Nanobody changes against a WGR domain-containing protein

The binder covers a patch of beta strands and neighbouring loops on a WGR domain-containing protein from an Acidobacteriota bacterium, a surface that mixes hydrophobic and charged side chains. The binder is a 125-residue nanobody with three binding loops, CDR1 to CDR3. All structures here are computer models, and all binding outcomes are predictions drawn from them rather than measurements.

Target sequence: MIVEERLFEHPQQASRVRLVVYDKPAGLSHVEGMPDDAGYLVTEEWWGAGKVVKTLGFYPDRAAALERLAGRAEELERQRYRPVVAPAA

Starting binder sequence: QVQLVESGGGSVQAGGSLRLSCAASGSTSGIVIYGWFRQAPGKEREGVAALFTGVGLAYYANSVKGRFTVSLDNAKNTVYLQMNSLKPEDTALYYCAATSLWGRSESSPEEYNYWGQGTQVTVSA

Modelled complex:
């Protein structure tokens, strides 16, 4: 389940950056480096010509995961990425 | 536009196995979640399994955990549902679904944009 998601784009790049917190269930995964434990997975996902996923951290506590995502979002904004805002209805 | 076509349904005795396939075509590169849903007669459609395409995480309904496995073959744009240790209560019309919308709940059918026609699974005692 997605707990939190923020989407960013750069004014001069065709790709988008997606920051995600997943509520990860316990269990084995075919995803390399993925822990077996339940917890909160924080990712940075690049969707352009292909999909590239970077793990930013794995946390037992939801608040710590959300804090990690917020910190990365601030870094992206300093790098001139802008949040994607849904168009008004 | 995305089109989804399910196959692999049929009849099987309890304890048996089936593998459902869902061939996706069209603008598939933007799909965020593939989902499997099922609907038995007189019941509401329920989420069975979901797969997040980027990270590769899978989610399952409690009633199927440990018995069902969802997977994706990116080269074929085909999603599979491997169903093992089947029970009569698994009897239903099974649907493949997809969404390209971000920030969606994987278990809620109203969050999915694209739906297949369904494939019938019947499990006899």
């Amino acid at each position: 389940m997605i707990v939190e998601e923020r989407l960013f784009e750069h004014p001069q790049q065709a790709s988008r950056v997606r920051l995600v917190v997943y509520d990860k269930p316990a269990g084995l995964s075919h995803v390399e480096g993925m822990p077996d434990d339940a917890g909160y997975l924080v990712t940075e996902e690049w969707w352009g010509a292909g999909k590239v996923v970077k793990t930013l951290g794995f946390y037992p506590d939801r608040a710590a995961a959300l804090e990690r995502l917020a910190g990365r979002a601030e870094e992206l904004e300093r790098q001139r990425y802008r949040p994607v805002v849904a168009p008004a209805a | 536009q995305v089109q989804l076509v399910e196959s692999g349904g049929g009849s099987v005795q309890a304890g048996g196995s089936l593998r459902l396939s869902c061939a996706a075509s069209g603008s598939t590169s933007g799909i965020v979640i593939y989902g499997w849903f099922r609907q038995a007669p007189g019941k509401e459609r329920e989420g069975v399994a979901a797969l997040f395409t980027g990270v590769g995480l899978a989610y399952y309904a409690n009633s199927v955990k440990g018995r069902f496995t969802v997977s994706l073959d990116n080269a074929k744009n085909t999603v599979y549902l491997q169903m093992n240790s089947l029970k009569p209560e698994d009897t239903a019309l099974y649907y493949c679904a997809a969404t390209s919308l971000w920030g969606r709940s994987e278990s809620s059918p109203e969050e999915y944009n694209y739906w297949g026609q369904g494939t019938q699974v019947t499990v006899s005692a």

Numbering runs sequentially along each chain and follows no antibody scheme. Changes are always in the binder. Each design is built from and compared with the parent sequence, meaning the best one so far.

Design 1. What does W102F do in CDR3, where the tryptophan rests against target E5, R18 and W47? Result: Predicted binding is improved, and W102F enters the parent sequence. The phenylalanine keeps target R18 and W47 and trades E5 for L7, while binder L57 loses target M34. A smaller, nonpolar ring may settle more easily in this pose.

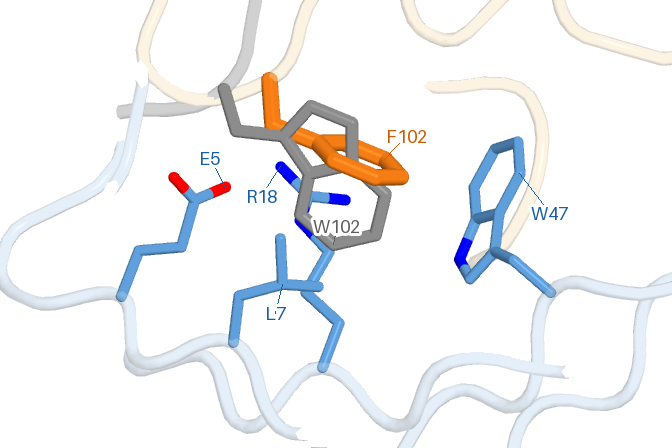
W102F near target E5, L7, R18 and W47, with the old side chain gray, the new one orange and target residues blue. In every panel, a dashed line is a polar contact in that particular model; some don't hold up in repeat predictions, and the text doesn't count them.

Design 2. In CDR2, T53 hydrogen bonds to target K51. What follows from T53R? Result: Computed binding goes down sharply. The complex cannot be modelled reliably, but a long, positive side chain beside a lysine plausibly brings both crowding and repulsion.

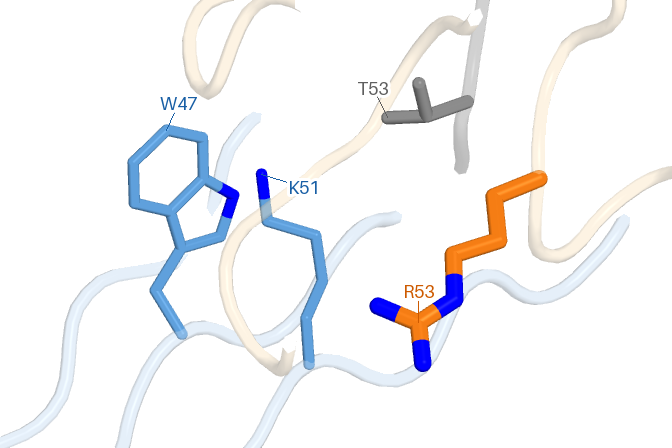
T53R with target W47 and K51.

Design 3. F52 in CDR2 lies against target I2 and Y22. How does F52Y fare? Result: Predicted binding is essentially unchanged, and the parent sequence stays. The tyrosine touches the same residues, and binder F102 picks up target E5. The ring seems to do the work, with the hydroxyl merely tolerated.

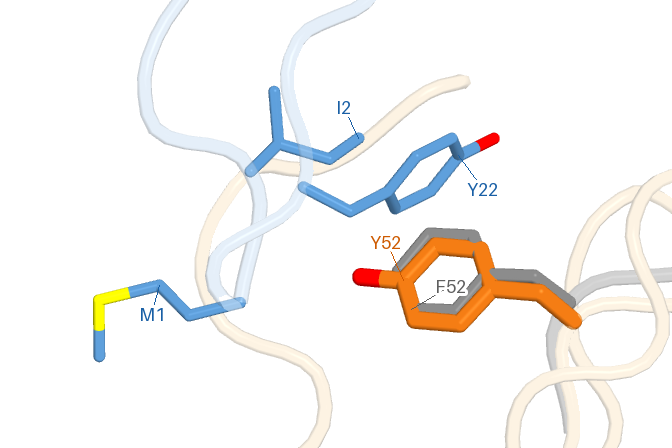
F52Y beside target M1, I2 and Y22.

Design 4. What happens with G54R and Y59H together in CDR2? G54 only grazes target K51 and V53, whereas Y59 hydrogen bonds to the backbone of target M1 and D23 and leans on M1 and P25. Result: Predicted affinity is much lower, with no dependable pose. Histidine may be too short for those bonds, or arginine unwelcome near the lysine.

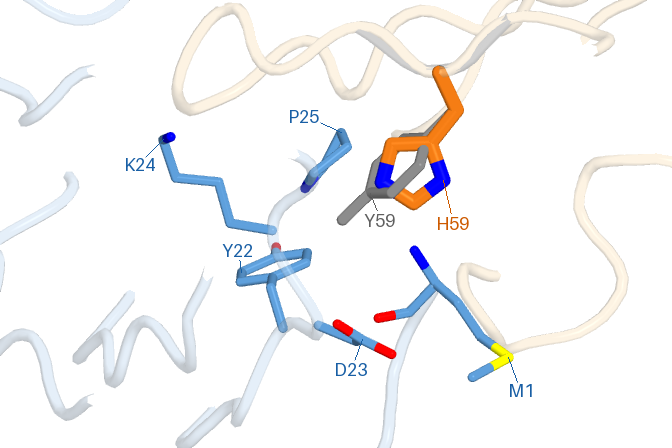
Y59H overlaid on the parent's pose, with target M1, Y22, D23, K24 and P25.

Design 5. T53 bonds to target K51, and the backbone of G103 in CDR3 bonds to target E5. What is the effect of T53L with G103L? Result: Computed binding falls steeply, and the binder's placement is uncertain. Leucine lacks the hydroxyl of T53 and the flexibility of G103, so either change could be responsible.

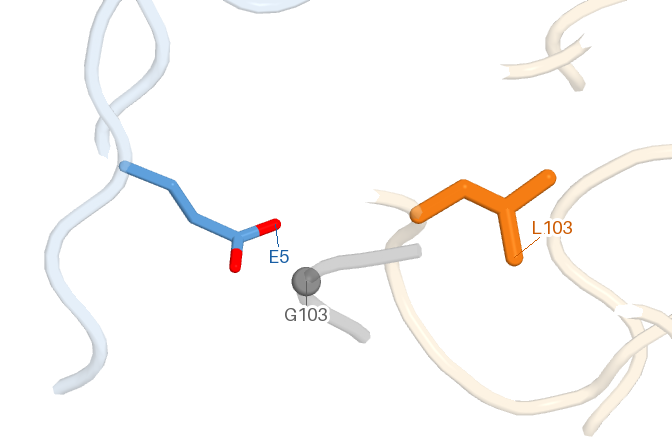
G103L overlaid on the parent's pose, with target E5.

Design 6. How does the binder respond to F52L and F102Y? F52 contacts target I2 and Y22, and F102 contacts target L7, R18 and W47. Result: Predicted binding is greatly reduced. No trustworthy pose emerges. Losing the flat ring at 52 is a possible cause, although the added hydroxyl at 102 cannot be excluded.

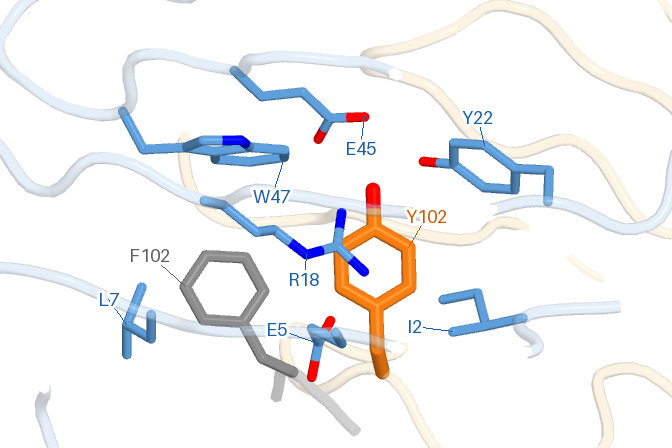
F102Y overlaid on the parent's pose, among target I2, E5, L7, R18, Y22, E45 and W47.

Design 7. G56 in CDR2 brushes target H30 and V31, while E106 in CDR3 lies on target M1 and bonds to its backbone. What comes of G56N with E106D? Result: Predicted affinity is far lower, and the model finds no convincing arrangement. Aspartate may fall short of M1, or the CDR2 turn may need its glycine.

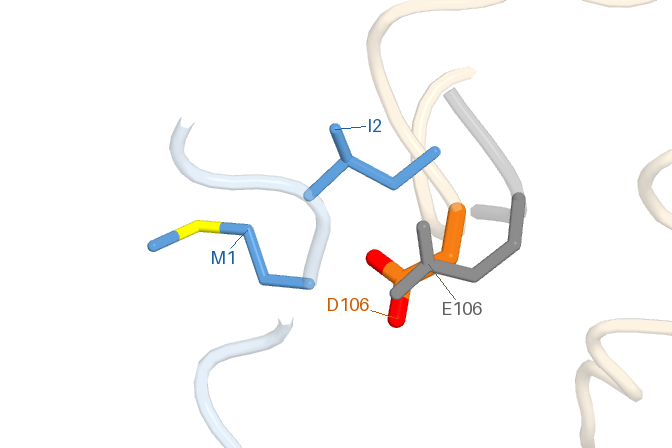
E106D near target M1 and I2.

Design 8. What if F52Y is paired with S105N? F52 sits on target I2 and Y22, and S105 in CDR3 has no consistent partner. Result: Computed binding goes up, and both changes join the parent sequence. Y52 keeps its contacts, and N105 meets target M1 as binder Y59 stops packing there. Binder R104 gains a backbone-to-backbone hydrogen bond with target I2, L57 regains target M34, and F102 moves from target R18 and W47 toward A86. Since F52Y alone was neutral, S105N probably drives the gain, perhaps by repositioning CDR3.

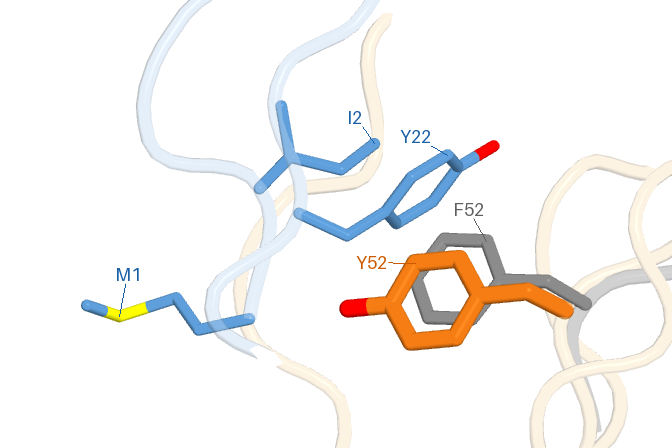
F52Y with target M1, I2 and Y22.

Design 9. The backbone of I31 in CDR1 bonds to target K51, and V55 in CDR2 touches target Y22 and V53. Where do I31Q and V55Y lead? Result: Predicted binding is strongly reduced. Y55 spreads over target V31, M34, L41, T43 and V53 and bonds to target T55, but binder Q31 and T53 both lack a bond to K51. The new packing apparently cannot make up for that loss.

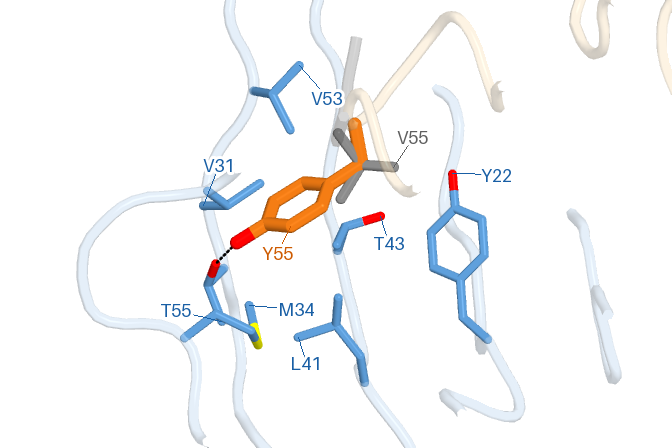
V55Y among target Y22, V31, M34, L41, T43, V53 and T55.

Design 10. What do L57I and F102Y do together? L57 in CDR2 nestles among target Y22, K24, M34 and L41, and F102 now lies on target A86 and P87. Result: Predicted affinity is lower. Y102 reaches target I2, R18, E45 and W47, hydrogen bonding to E45, but I57 misses M34 and binder V55 loses target V53. Poorer CDR2 packing may outweigh the new bond.

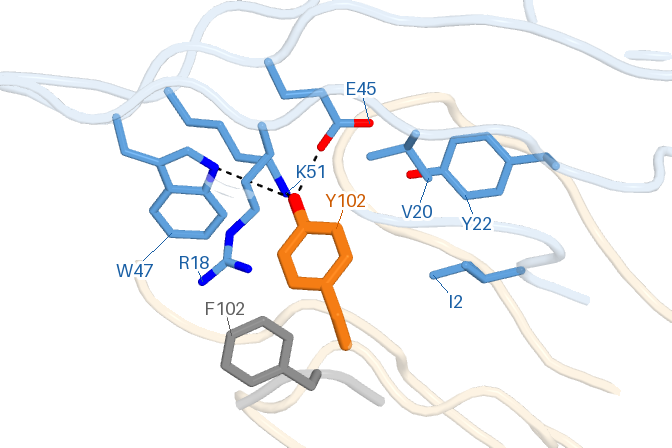
F102Y with target I2, R18, V20, Y22, E45, W47 and K51.

Design 11. Y52 covers target I2 and Y22. What does Y52L do on its own? Result: Computed binding drops a long way. The leucine retains only Y22, binder R104 loses its bond to target I2, and binder L57 leaves target L41, although F102 returns to target R18 and W47. An aromatic ring seems necessary to span I2 and Y22, which could also explain design 6.

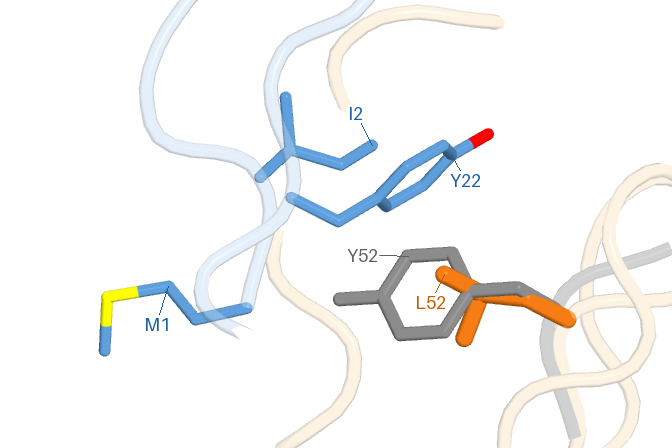
Y52L beside target M1, I2 and Y22.

Design 12. G56 skims target V31, while Y59 bonds to the backbone of target M1 and D23 and rests on P25. How do G56D and Y59Q perform? Result: Predicted affinity is much lower. D56 hardly reaches target H30, Q59 only grazes the tyrosine's partners, and binder I31 loses its bond to target K51. Glutamine probably cannot match the ring's rigid reach, though the aspartate may also contribute.

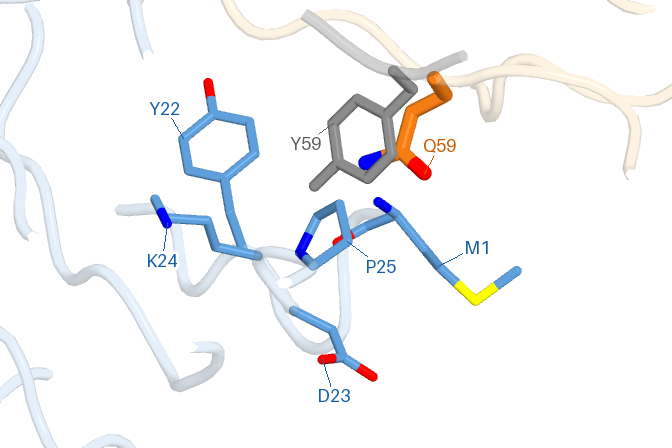
Y59Q near target M1, Y22, D23, K24 and P25.

Design 13. What is the outcome of Y52D with R104K? Y52 contacts target I2 and Y22, and R104 in CDR3 lies against target I2, bonded backbone to backbone. Result: Predicted binding is heavily reduced. D52 hydrogen bonds to Y22 but gives up I2 and sits near the like charge of target E45. K104 scarcely touches the target, and binder Y59 loses its bond to target D23. Repulsion and lost packing probably both count.

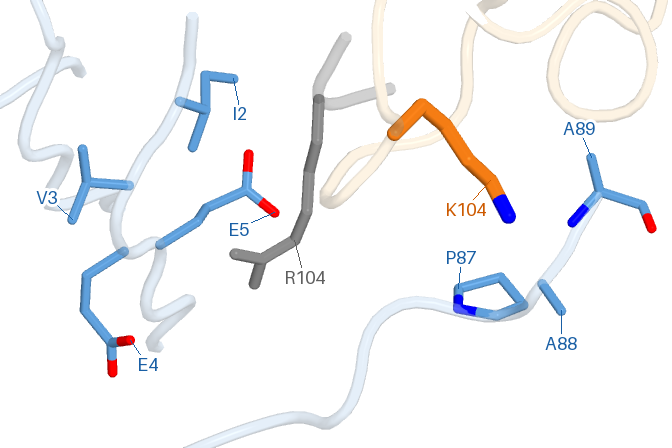
R104K with target I2, V3, E4, E5, P87, A88 and A89.

Design 14. L57 packs against target Y22, K24, M34 and L41, and F102 against target A86 and P87. What do L57Q and F102N bring? Result: Computed binding goes down by a wide margin. Q57 keeps only K24, N102 makes just glancing contact, and binder V32 loses target W47. The polar amides likely give up useful hydrophobic packing.

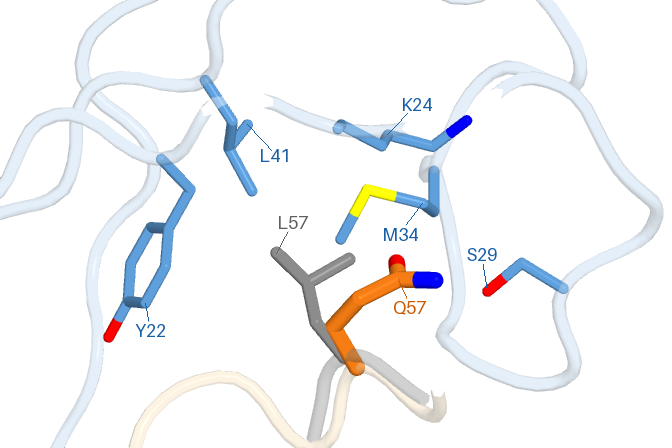
L57Q among target Y22, K24, S29, M34 and L41.

Design 15. L51 in CDR2 has no regular contact with the target, while T53 bonds to target K51. What happens with L51G and T53Y? Result: Predicted affinity is far lower, and the pose is unresolved. Tyrosine may be too bulky at 53, and glycine may remove internal support for the loop.

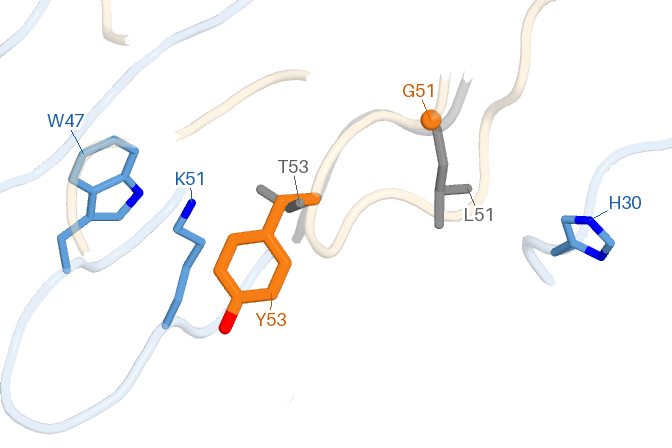
T53Y and L51G with target H30, W47 and K51.

Design 16. I31 bonds to target K51 through its backbone. What does I31W do? Result: Predicted binding is reduced. The bond survives, the large ring finds no partner, and binder L57 loses target M34. The contacts offer no clear explanation.

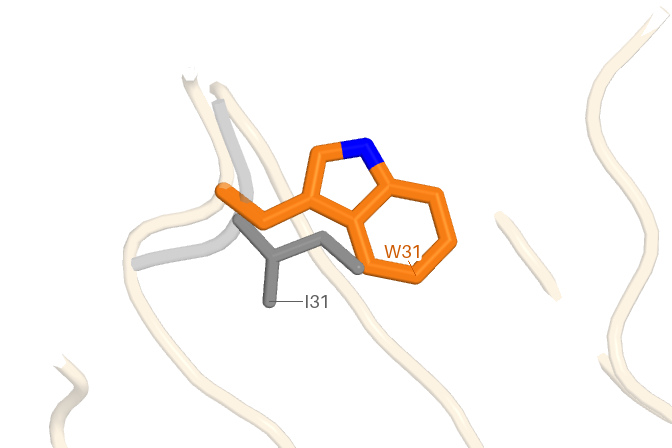
I31W, with no target residue close enough to draw.

Design 17. How do V32Y and E106L fare? V32 in CDR1 touches target W47, and E106 bonds to the backbone of target M1. Result: Computed binding goes down steeply. Y32 packs against target R18, E45 and W47 and bonds to Y22 and E45, but L106 cannot make the M1 bond and binder R104 loses its bond to target I2. Losing hold of the target's N-terminal end may cost more than the tyrosine adds.

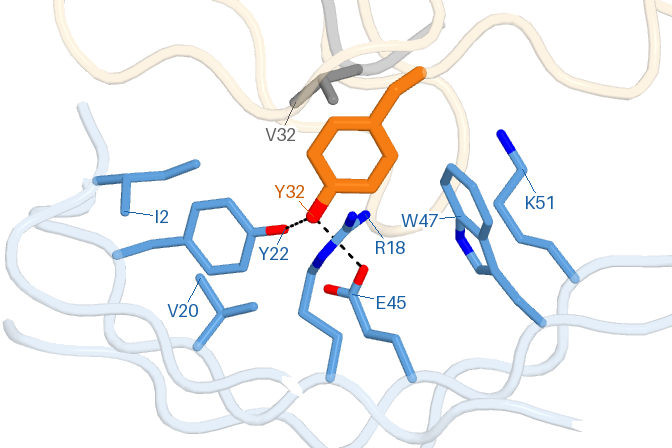
V32Y among target I2, R18, V20, Y22, E45, W47 and K51.

Design 18. What does L57M do where the leucine meets target Y22, K24, M34 and L41? Result: Predicted affinity is lower. Methionine touches the same residues, so the contacts do not account for the drop. Its more flexible chain may be costlier to hold in place.

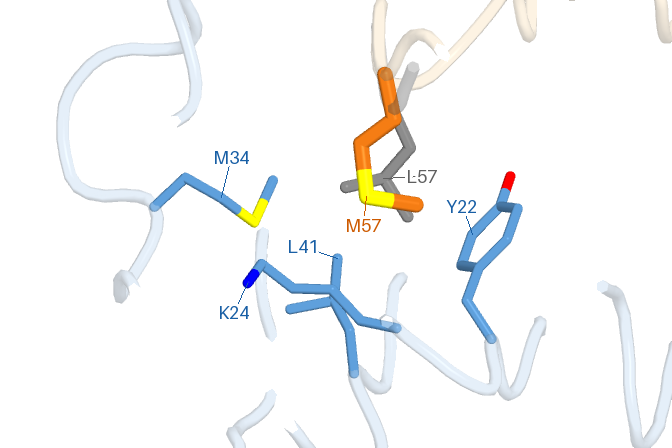
L57M with target Y22, K24, M34 and L41.

Design 19. F102 rests on target A86 and P87, and G103 now only brushes target I2. What follows from F102W with G103L? Result: Predicted binding is improved, and both changes are kept. W102 lies across target I2, E5, R18, V20, E45 and W47, while L103 makes little contact. Binder Y59 packs on target M1 again, and R104 lets go of I2. Phenylalanine was preferred in design 1, so the tryptophan's broad fit may depend on the altered loop around it. Neither change can be credited alone.

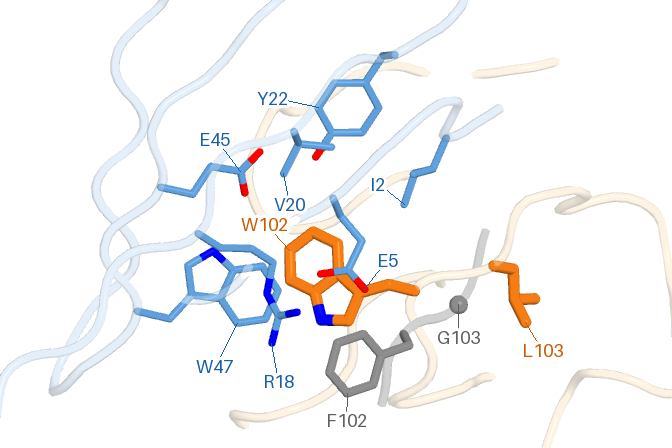
F102W and G103L with target I2, E5, R18, V20, Y22, E45 and W47.

Design 19 is the best overall, with a confidently modelled interface and predicted binding far above the start. It carries F52Y, G103L and S105N, with the original tryptophan back at 102.

Final binder sequence: QVQLVESGGGSVQAGGSLRLSCAASGSTSGIVIYGWFRQAPGKEREGVAALYTGVGLAYYANSVKGRFTVSLDNAKNTVYLQMNSLKPEDTALYYCAATSLWLRNESSPEEYNYWGQGTQVTVSA

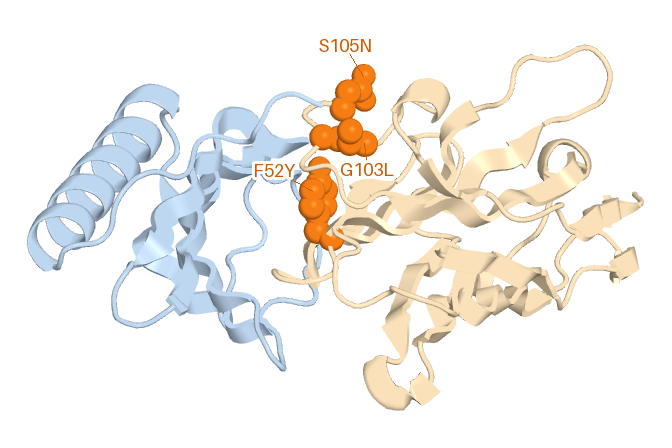
The whole final complex, with the target pale blue, the binder pale orange and side chains that differ from the start as orange spheres.

On this target, the predictions favor hydrophobic packing across the strands, held by hydrogen bonds around the edges. In the binder's CDR2, that means an aromatic ring at 52 over target I2 and Y22, and leucine at 57 against target Y22, K24 and L41. Valine at 55 covers target Y22 and V53, and tyrosine at 59 reaches the backbone of target M1 and D23. Target K51 is held by the small, polar T53 and the backbone of binder I31, while binder V32 touches target W47.

In CDR3, the predictions favor an aromatic residue at 102, best as tryptophan over target R18, V20 and W47 when accompanied by L103 and N105. Binder R104 bonds to the backbone of target V3 and forms a salt bridge with target E4, and binder E106 bonds to the backbone of target M1.

The models argue against leucine or a negative charge at 52, bulk or positive charge at 53, tryptophan at 31, and even similar substitutes for L57. Replacing G54, G56, Y59 or E106 also looks risky, though the evidence comes only from paired changes. Extra contacts are no guarantee: designs that gain them while loosening the hold on target K51 or M1 have much lower predicted affinity.